# Reshaping a nanobody interface with POP5

The target was POP5 from Mucoromycota, a protein subunit of the RNA-processing enzymes ribonuclease P and MRP. The site combined helices and loops, with exposed hydrophobic side chains among polar ones.

Target sequence: MVRLKNRWLLFEFIFDDTPDKFHLSTSSSYSSLSQKFEALSTRDVYSVIKDSIQLNFGDYGVGCIAASISVKYFSPFTNIGVLRVSRDHYHIVWGAMTFISQIKTRSCLIRVLHLGGTIKQCQLSAINYDRDQILLLRRQAELRGDTKSVNVDELFEQSKNQIMAMEQ

Starting nanobody sequence: QVKLEESGGGLVQAGRSLRLSCAASEHTGVIFLMGWFRQAPGKERESVAVINLITGSTSYADSVKGRFTISRDNAKKTLYLQMNSLKPEDTAVYYCAAIEVNTDAKPSWGQGTQVTVSS

Predicted starting complex, target first:
């Protein structure tokens, strides 16, 4: 029984021009109305990571991770994501992530929340963190008097189901 | 994928009002963004109004600010666009669009409803 081939990273995008995690924006962050309708996809997340690997580690870095890296989950709602990468090269991906300062013209940074060898531990960490973030959303809505617009139970159940649906 | 169905389009005189509706059905996840877009003949589709359904935040194109209002009815799960002081330049096919949290940011589009503003 060997599980030493992969590493699982749980990470979060933090935007310094809109520092909340729920797609709230300031007018200075977006250049057009259509940008406010856009949401980040797993493809967008993969692309910015790959570009950072290319910039900071060259063709060698891209070659090391190309067959093993997979962005398995990303919530455009909480900005939390999960990726899988080879055990032997996960530090290239983590290193490249620390150099990312922008995605789709928005200033950001990436914080790694969990590194582990099993998908199950990563899923549990993701679910616990996601629950805490969605409860924060409810608290913020309550302070605004806006509780009817937020269905936190449905959001959490949907998020949990997506996280648990990840496959190696 | 959510299915979106627009209604309320038609022919209207300039200076008058019209209210568009968008009914959302068959969604499997939470819809967190909705918007109204329009496309005039020979032009590219442009955004008109966007609403974040989680926060209630709304935003408008400069050309419609003060005249158009986006809103929703939580009980009926219907999105509205109230269009006041209509101008011939507002003539277009109007589309409703939505993003669910579970579709990897892929938008769903309605079929569109024609709005024609005569002078």
């Amino acid at each position: 029984m060997v599980r030493l081939k992969n590493r699982w990273l749980l990470f979060e995008f933090i935007f310094d021009d809109t520092p909340d995690k729920f797609h709230l924006s300031t007018s200075s962050s977006y250049s057009s109305l259509s940008q406010k309708f856009e949401a980040l996809s797993t493809r967008d997340v993969y692309s910015v990571i790959k570009d950072s690997i290319q910039l900071n580690f060259g063709d060698y870095g891209v070659g090391c991770i190309a067959a093993s890296i997979s962005v398995k989950y990303f919530s455009p709602f909480t900005n939390i994501g999960v990726l899988r990468v080879s055990r032997d090269h996960y530090h290239i991906v983590w290193g490249a992530m620390t150099f990312i300062s922008q995605i789709k013209t928005r200033s950001c940074l990436i914080r790694v929340l969990h590194l582990g060898g099993t998908i199950k531990q990563c899923q549990l960490s993701a679910i616990n963190y996601d629950r805490d973030q969605i409860l924060l959303l409810r608290r913020q809505a309550e302070l605004r008097g806006d509780t009817k617009s937020v269905n936190v139970d449905e959001l959490f159940e949907q998020s949990k189901n997506q996280i648990m649906a990840m496959e190696q | 994928q959510v299915k979106l169905e627009e209604s309320g389009g038609g022919l209207v005189q300039a200076g008058r009002s019209l209210r568009l509706s968008c009914a959302a059905s068959e969604h499997t996840g939470v819809i967190f963004l909705m918007g109204w877009f329009r496309q005039a003949p020979g032009k590219e589709r442009e955004s008109v109004a966007v609403i974040n359904l989680i926060t209630g935040s709304t935003s408008y194109a400069d050309s419609v600010k003060g005249r158009f209002t986006i809103s929703r009815d939580n009980a009926k799960k219907t999105l509205y666009l109230q269009m006041n002081s209509l101008k011939p330049e507002d003539t277009a096919v109007y589309y409703c669009a939505a993003i669910e949290v579970n579709t990897d940011a892929k938008p769903s589009w309605g079929q569109g409803t024609q709005v024609t503003v005569s002078s």

All structures and binding outcomes described here were computed by a predictive model, not measured. Residues are numbered sequentially along each chain, without an antibody numbering scheme.

At the start, nanobody framework and CDR residues surrounded target Phe37, while CDR3 lay along target Ala39 to Thr42. The CDRs also met target Pro76, Phe77 and a helix bearing Leu155 and Gln158. Each variant was compared with its parent, the best design up to that point, and its substitutions were kept only if it improved on that parent.

## 1. Positions 33 and 55

The first variant changed nanobody leucine 33 to glutamate and threonine 55 to valine. Leu33 in CDR1 had rested on target Phe37, and Thr55 in CDR2 had grazed target Phe22, Arg144 and Asp146.

Predicted affinity was much lower, and no reliable binding pose emerged. A carboxylate may have been poorly accommodated beside the aromatic ring, although either substitution could have been responsible.

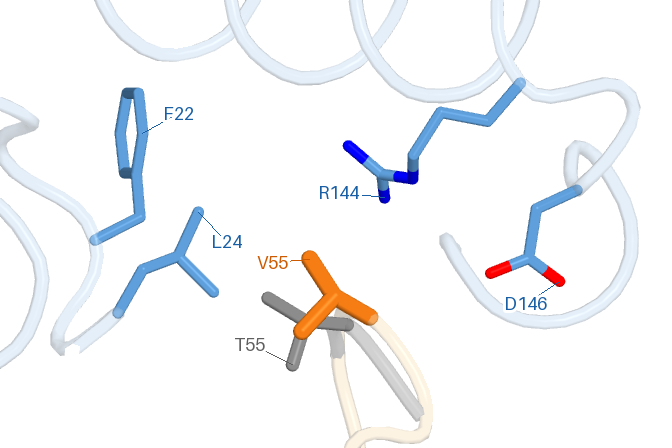
Threonine 55 to valine is overlaid on the parent's pose near target Phe22, Arg144 and Asp146, with the old side chain gray, the new one orange and target residues blue. Here and below, any dashes link polar atoms that lie close in one sampled model; a bond that most other predictions lack is treated as absent in the text.

## 2. Positions 101 and 102

In CDR3, valine 101 went to phenylalanine and asparagine 102 to serine. Val101 had contacted target Phe77 and Gln158, while Asn102 had brushed target Gln158 and Gln162.

The calculation disfavored the pair. The nanobody's placement became uncertain, so contacts could not explain the loss.

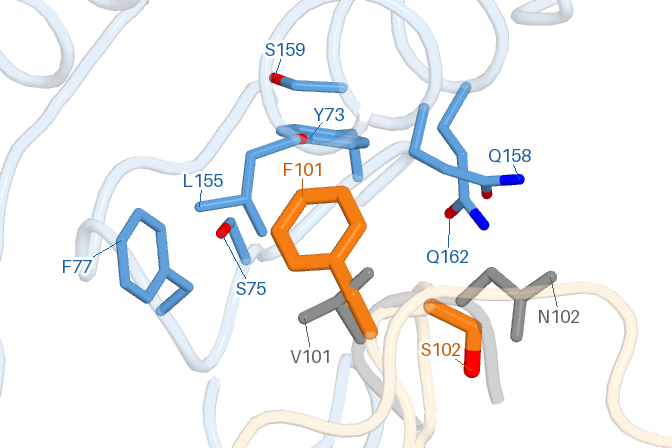
Valine 101 to phenylalanine and asparagine 102 to serine are shown with target Phe77, Gln158 and Gln162.

## 3. Positions 32 and 101

This variant changed phenylalanine 32 to tyrosine and valine 101 to proline. Phe32 in CDR1 had leaned on target Pro76, and Val101 on target Phe77 and Gln158.

The combination was predicted to be harmful and gave no dependable pose. Burying a hydroxyl or constraining the CDR3 backbone might each have carried a cost.

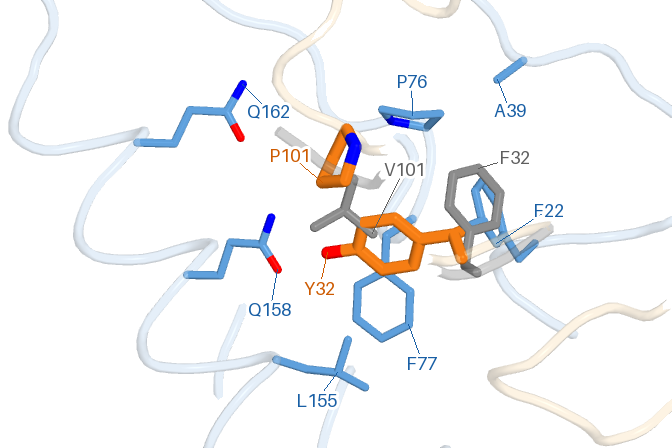
Phenylalanine 32 to tyrosine and valine 101 to proline appear beside target Pro76, Phe77 and Gln158.

## 4. Positions 52 and 59

Two CDR2 substitutions took asparagine 52 to threonine and serine 59 to lysine. Asn52 had only skimmed target Phe22, whereas Ser59 had hydrogen-bonded to target Lys36.

Predicted affinity fell sharply, and the complex could not be modelled with confidence. Replacing a lysine's hydrogen-bond partner with another positive charge was one plausible cause.

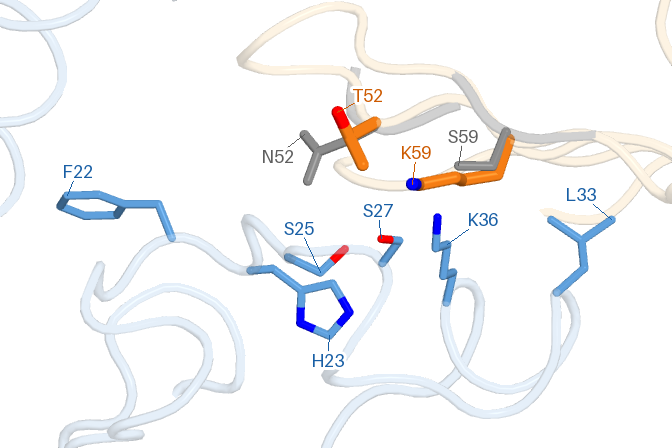
Serine 59 to lysine and asparagine 52 to threonine are overlaid on the parent's pose near target Phe22, Leu33 and Lys36.

## 5. Position 54

A single substitution changed isoleucine 54 to tryptophan. This CDR2 residue had nestled among target Phe77, Leu137 and Leu155, its backbone hydrogen-bonded to target Ser149.

The calculation disfavored tryptophan and left the pose unsettled. The rigid indole was probably too large for a space that accommodated isoleucine.

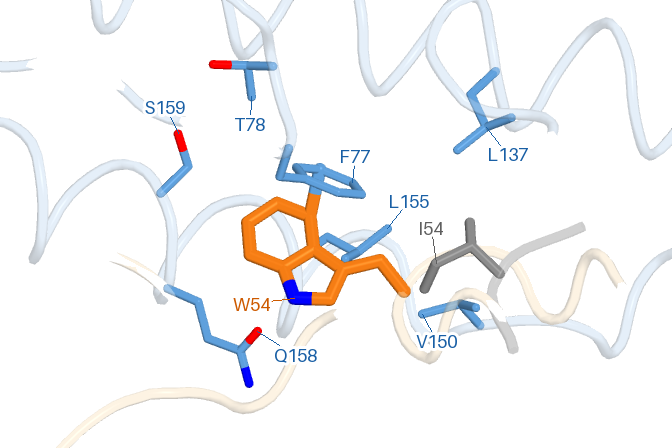
Isoleucine 54 to tryptophan is shown among target Phe77, Leu137, Val150 and Leu155.

## 6. Positions 30 and 97

Valine 30 was changed to threonine in CDR1, and alanine 97 to phenylalanine in CDR3. Val30 had lain against target Glu154 and Leu155, with a backbone hydrogen bond to Gln158. Ala97 had touched target Phe37.

These substitutions were predicted to be very harmful, and no trustworthy pose remained. An added ring may have crowded target Phe37, and threonine may have weakened a hydrophobic contact.

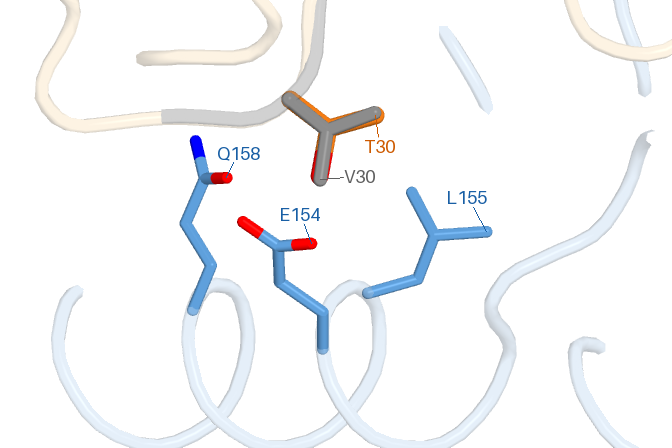
Valine 30 to threonine is overlaid on the parent's pose beside target Glu154, Leu155 and Gln158.

## 7. Positions 35 and 104

The next substitutions were glycine 35 to alanine and aspartate 104 to tyrosine. Gly35 in CDR1 had just reached target Phe37. Asp104 in CDR3 had contacted target Ser41 and hydrogen-bonded to both the backbone and side chain of target Thr42.

The variant was strongly disfavored by the calculation and lacked a well-defined pose. Tyrosine probably could not reproduce the carboxylate's hydrogen bonds, though the extra methyl at position 35 might also have interfered.

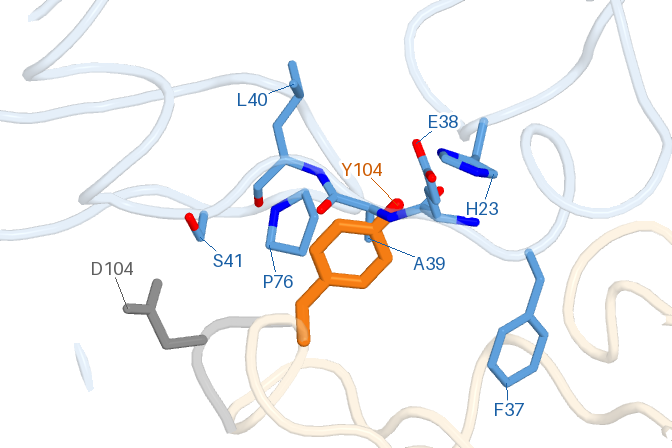
Aspartate 104 to tyrosine is overlaid on the parent's pose near target Ala39, Leu40 and Ser41.

## 8. Position 101

Valine 101, which had sat against target Phe77 and Gln158, was changed to leucine.

Predicted affinity was much higher, and this variant became the parent. Leu101 contacted target Pro76 and Phe77, and its backbone hydrogen-bonded to target Gln162. Nanobody Val30 gained packing against target Gln158, while Ile54 lost contact with target Leu137. The longer aliphatic side chain likely filled the hydrophobic patch more fully.

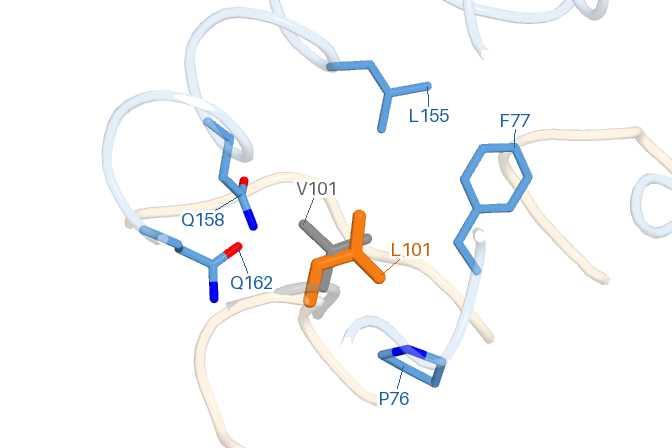
Valine 101 to leucine is shown with target Pro76, Phe77, Gln158 and Gln162.

## 9. Positions 57 and 105

Serine 57 went to glycine in CDR2, and alanine 105 to valine in CDR3. Ser57 had touched target Leu24, and Ala105 had fitted against target Ala39 and Ser41.

The pair was predicted to be severely harmful, with no convincing placement on the target. Glycine may have loosened CDR2, or branched valine may have pushed CDR3 away from the target loop.

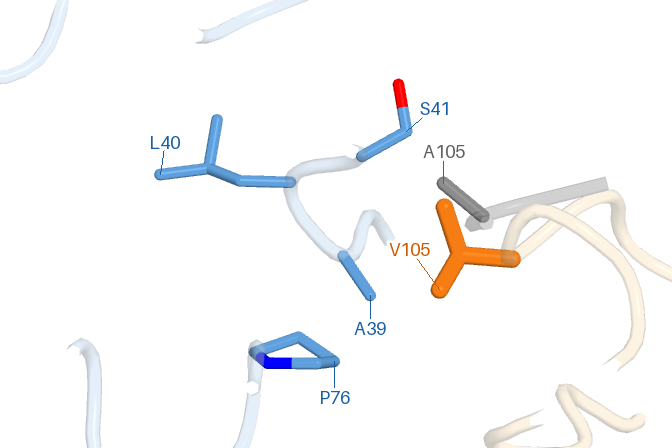
Alanine 105 to valine appears beside target Ala39, Leu40, Ser41 and Pro76.

## 10. Positions 33 and 101

This variant changed nanobody leucine 33 to lysine and leucine 101 to phenylalanine. Leu33 had rested on target Phe37, while Leu101 had met target Pro76, Phe77 and Gln162.

The calculation favored the pair, and both entered the new parent. Lys33 kept the contact with target Phe37 and hydrogen-bonded to the backbone of target Lys36 and Glu38. Phe101 lost the backbone hydrogen bond to Gln162 but spread farther, adding target Tyr73, Ser75, Gln158 and Ser159.

Lysine can lay its hydrocarbon stem on a ring while donating hydrogen bonds to carbonyls, which the glutamate of variant 1 could not donate. Phenylalanine 101 had also appeared in disfavored variant 2, so its wider footprint alone did not establish a benefit.

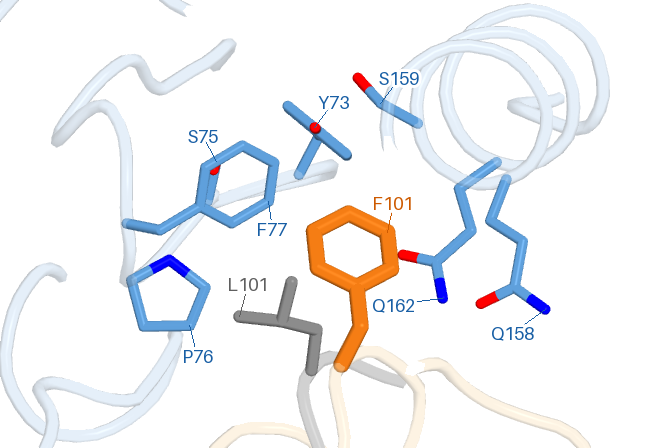
Leucine 101 to phenylalanine is shown among target Tyr73, Pro76, Phe77, Gln158 and Gln162.

## 11. Position 29

In CDR1, glycine 29 was changed to phenylalanine. The glycine had made only marginal contact with target Gln158.

Predicted affinity was lower. Phe29 settled against Gln158, but nanobody Ile54 traded target Leu137 for Phe77, and contacts with target Ser149 and Glu38 were lost. The ring may have gained its contact by disturbing the fit elsewhere.

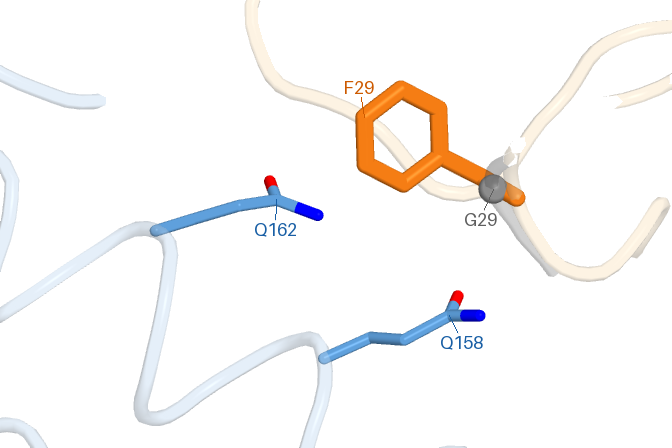
Glycine 29 to phenylalanine appears with target Gln158 and Gln162.

## 12. Position 55

Threonine 55, whose backbone had hydrogen-bonded to target Arg144 in this parent, was changed to arginine.

The substitution was predicted to be harmless but offered no clear gain, so the parent stayed. Arg55 preserved the same bond, probably because a backbone interaction depended little on the side chain.

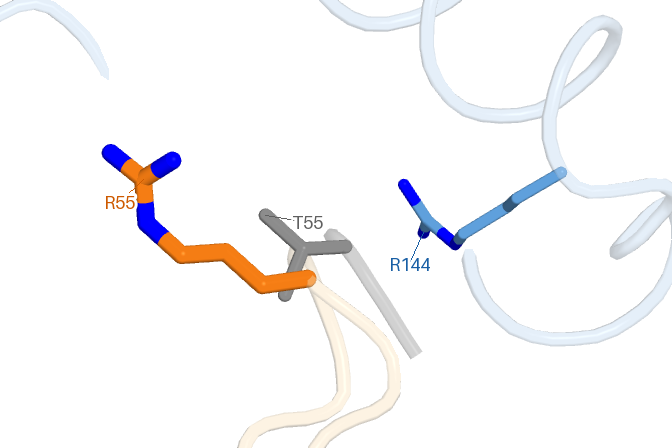
Threonine 55 to arginine is shown beside target Arg144.

## 13. Position 54

Isoleucine 54 was changed to leucine. In this parent it had contacted target Leu137 and Val150.

Predicted affinity was essentially unchanged, and isoleucine was retained. Leu54 touched target Phe77 and Val150, apparently exchanging one hydrophobic contact for a comparable one without tryptophan's bulk.

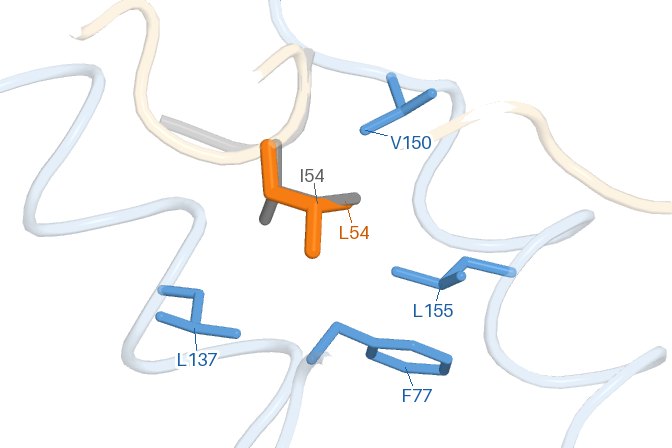
Isoleucine 54 to leucine appears among target Phe77, Leu137, Val150 and Leu155.

## 14. Positions 103 and 105

In CDR3, threonine 103 went to asparagine and alanine 105 to proline. Thr103 had lacked a consistent partner, while Ala105 had touched target Ala39 and Ser41.

The calculation disfavored this variant. Asn103 formed hydrogen bonds with the backbone of target Thr42, Lys72 and Phe74, and Pro105 added contacts with target Leu40 and Pro76. However, nanobody Thr28 and Val30 lost their backbone hydrogen bonds to target Gln158, and Lys106 approached the similarly charged target Arg43. Those costs may have outweighed the local gains.

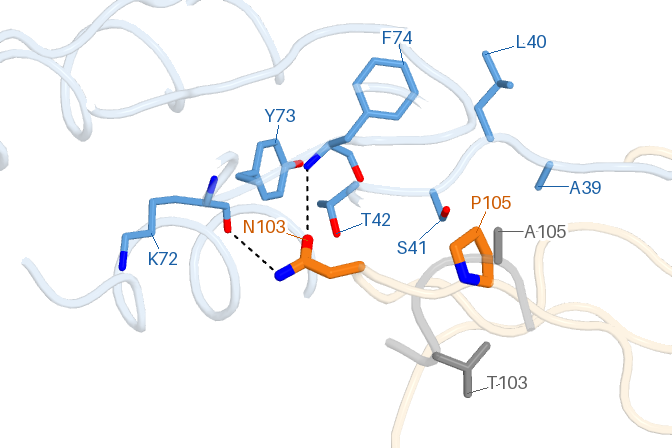
Alanine 105 to proline and threonine 103 to asparagine are shown with target Ala39, Ser41, Thr42, Lys72 and Phe74.

## 15. Positions 56 and 104

The substitutions were glycine 56 to lysine and aspartate 104 to glutamate. Gly56 in CDR2 had skimmed target Arg144 and Asp146. Asp104 had hydrogen-bonded to target Thr42 and formed a salt bridge with target Arg43.

Together they were predicted to be harmful. Lys56 reached target Asp146 and Ser149, but Glu104 only grazed target Ser41 and Arg43. Although its charge was conserved, the extra methylene probably moved the carboxylate out of bonding position.

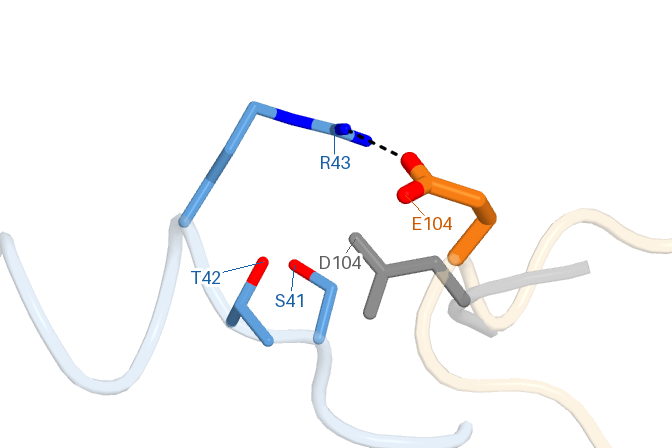
Aspartate 104 to glutamate appears beside target Ser41, Thr42 and Arg43.

## 16. Positions 55 and 101

Threonine 55 was changed to glutamate and phenylalanine 101 to isoleucine. The Thr55 backbone had bonded to target Arg144, and Phe101 had spanned the target's Phe77 loop and Gln158 helix.

Predicted affinity was higher, making this variant the parent. Glu55 merely brushed target Asp146, while Ile101 contacted target Phe77 and Gln158. Nanobody Phe32 and Ile54 now also reached Phe77, and Asn102 met target Gln162, although some contacts elsewhere disappeared. The smaller residue at 101 may have let its neighbors close around Phe77, but a contribution from Glu55 could not be excluded.

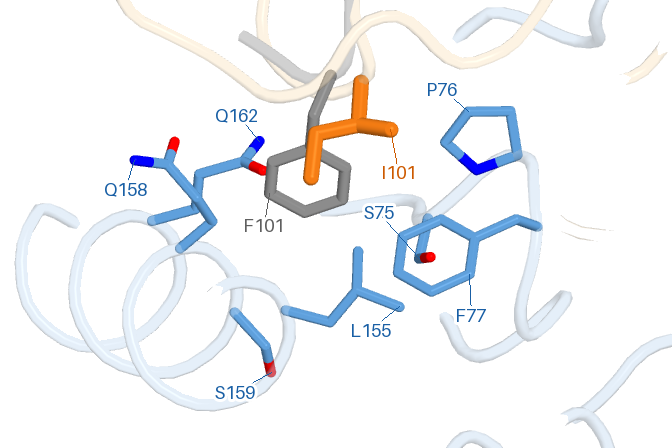
Phenylalanine 101 to isoleucine is shown with target Pro76, Phe77, Gln158 and Gln162.

## 17. Positions 50 and 101

This variant changed valine 50 to methionine and isoleucine 101 to glutamine. Val50 in CDR2 had rested on target Leu33 and Phe37, and Ile101 on target Phe77 and Gln158.

The pair was disfavored by the calculation. Both positions kept their partners, with Met50 adding target Lys36 and Gln101 hydrogen-bonding to the backbone of target Leu155. Meanwhile, nanobody Ser47 lost its bond to the backbone of target Ser34, and Pro107 left target Phe37. Methionine may have crowded that region, or partly burying a polar amide may have cost more than its bond returned.

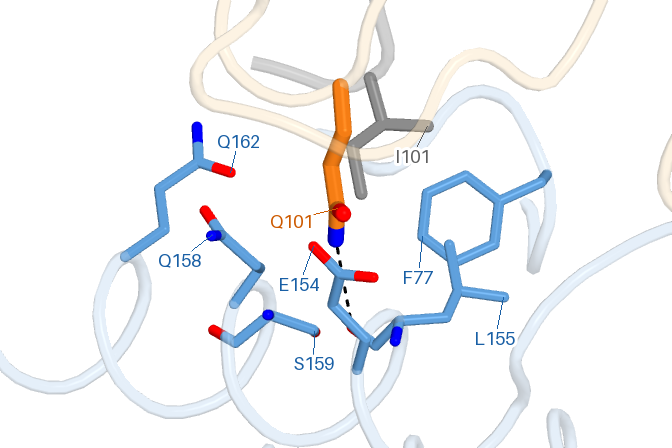
Isoleucine 101 to glutamine appears with target Phe77, Leu155 and Gln158.

## The resulting design and what the predictions favor

Variant 16 was the best design overall, with much higher predicted affinity than the starting nanobody. Its net substitutions were leucine 33 to lysine, threonine 55 to glutamate and valine 101 to isoleucine.

Final sequence: QVKLEESGGGLVQAGRSLRLSCAASEHTGVIFKMGWFRQAPGKERESVAVINLIEGSTSYADSVKGRFTISRDNAKKTLYLQMNSLKPEDTAVYYCAAIEINTDAKPSWGQGTQVTVSS

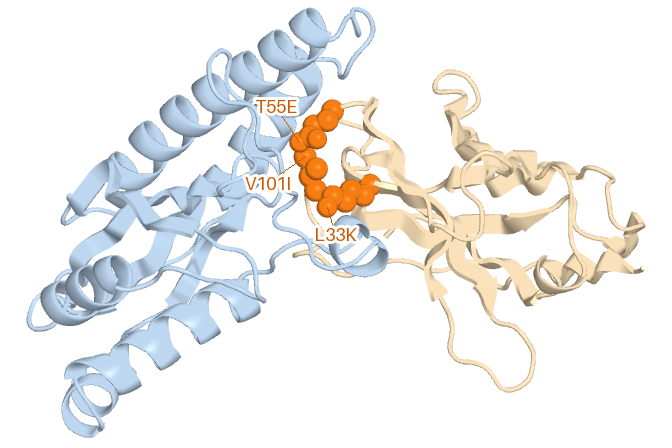
The final complex shows the target in pale blue and the nanobody in pale orange, with side chains that differ from the start as orange spheres.

The predictions favor a close fit around two target phenylalanines. Target Phe37 was enclosed by nanobody Lys33, Phe37, Val50, Ala97, Ile99 and Pro107, with lysine supplying both packing and hydrogen bonds to the target backbone. Target Phe77 was covered by nanobody Phe32, Ile54 and Ile101. Medium-sized aliphatic side chains appear to suit positions 54 and 101, although 101 also accepted phenylalanine in one setting. Valine 101 to leucine was the only predicted gain traced to a single substitution.

Around these patches, the predictions favor keeping short side chains: nanobody Asp104 against target Thr42 and Arg43, Ser59 against target Lys36, and Ala105 against target Ala39 and Ser41. Position 55 appears tolerant of either charge.

The clearest things to avoid are tryptophan at 54 and phenylalanine at 29, each disfavored alone. Paired substitutions also argue, less directly, against negative charge at 33, positive charge at 59, proline or glutamine at 101, and extra bulk at 50, 97, 104 or 105. New local contacts often came with lower predicted affinity, so each should be weighed against what the rest of the interface gives up.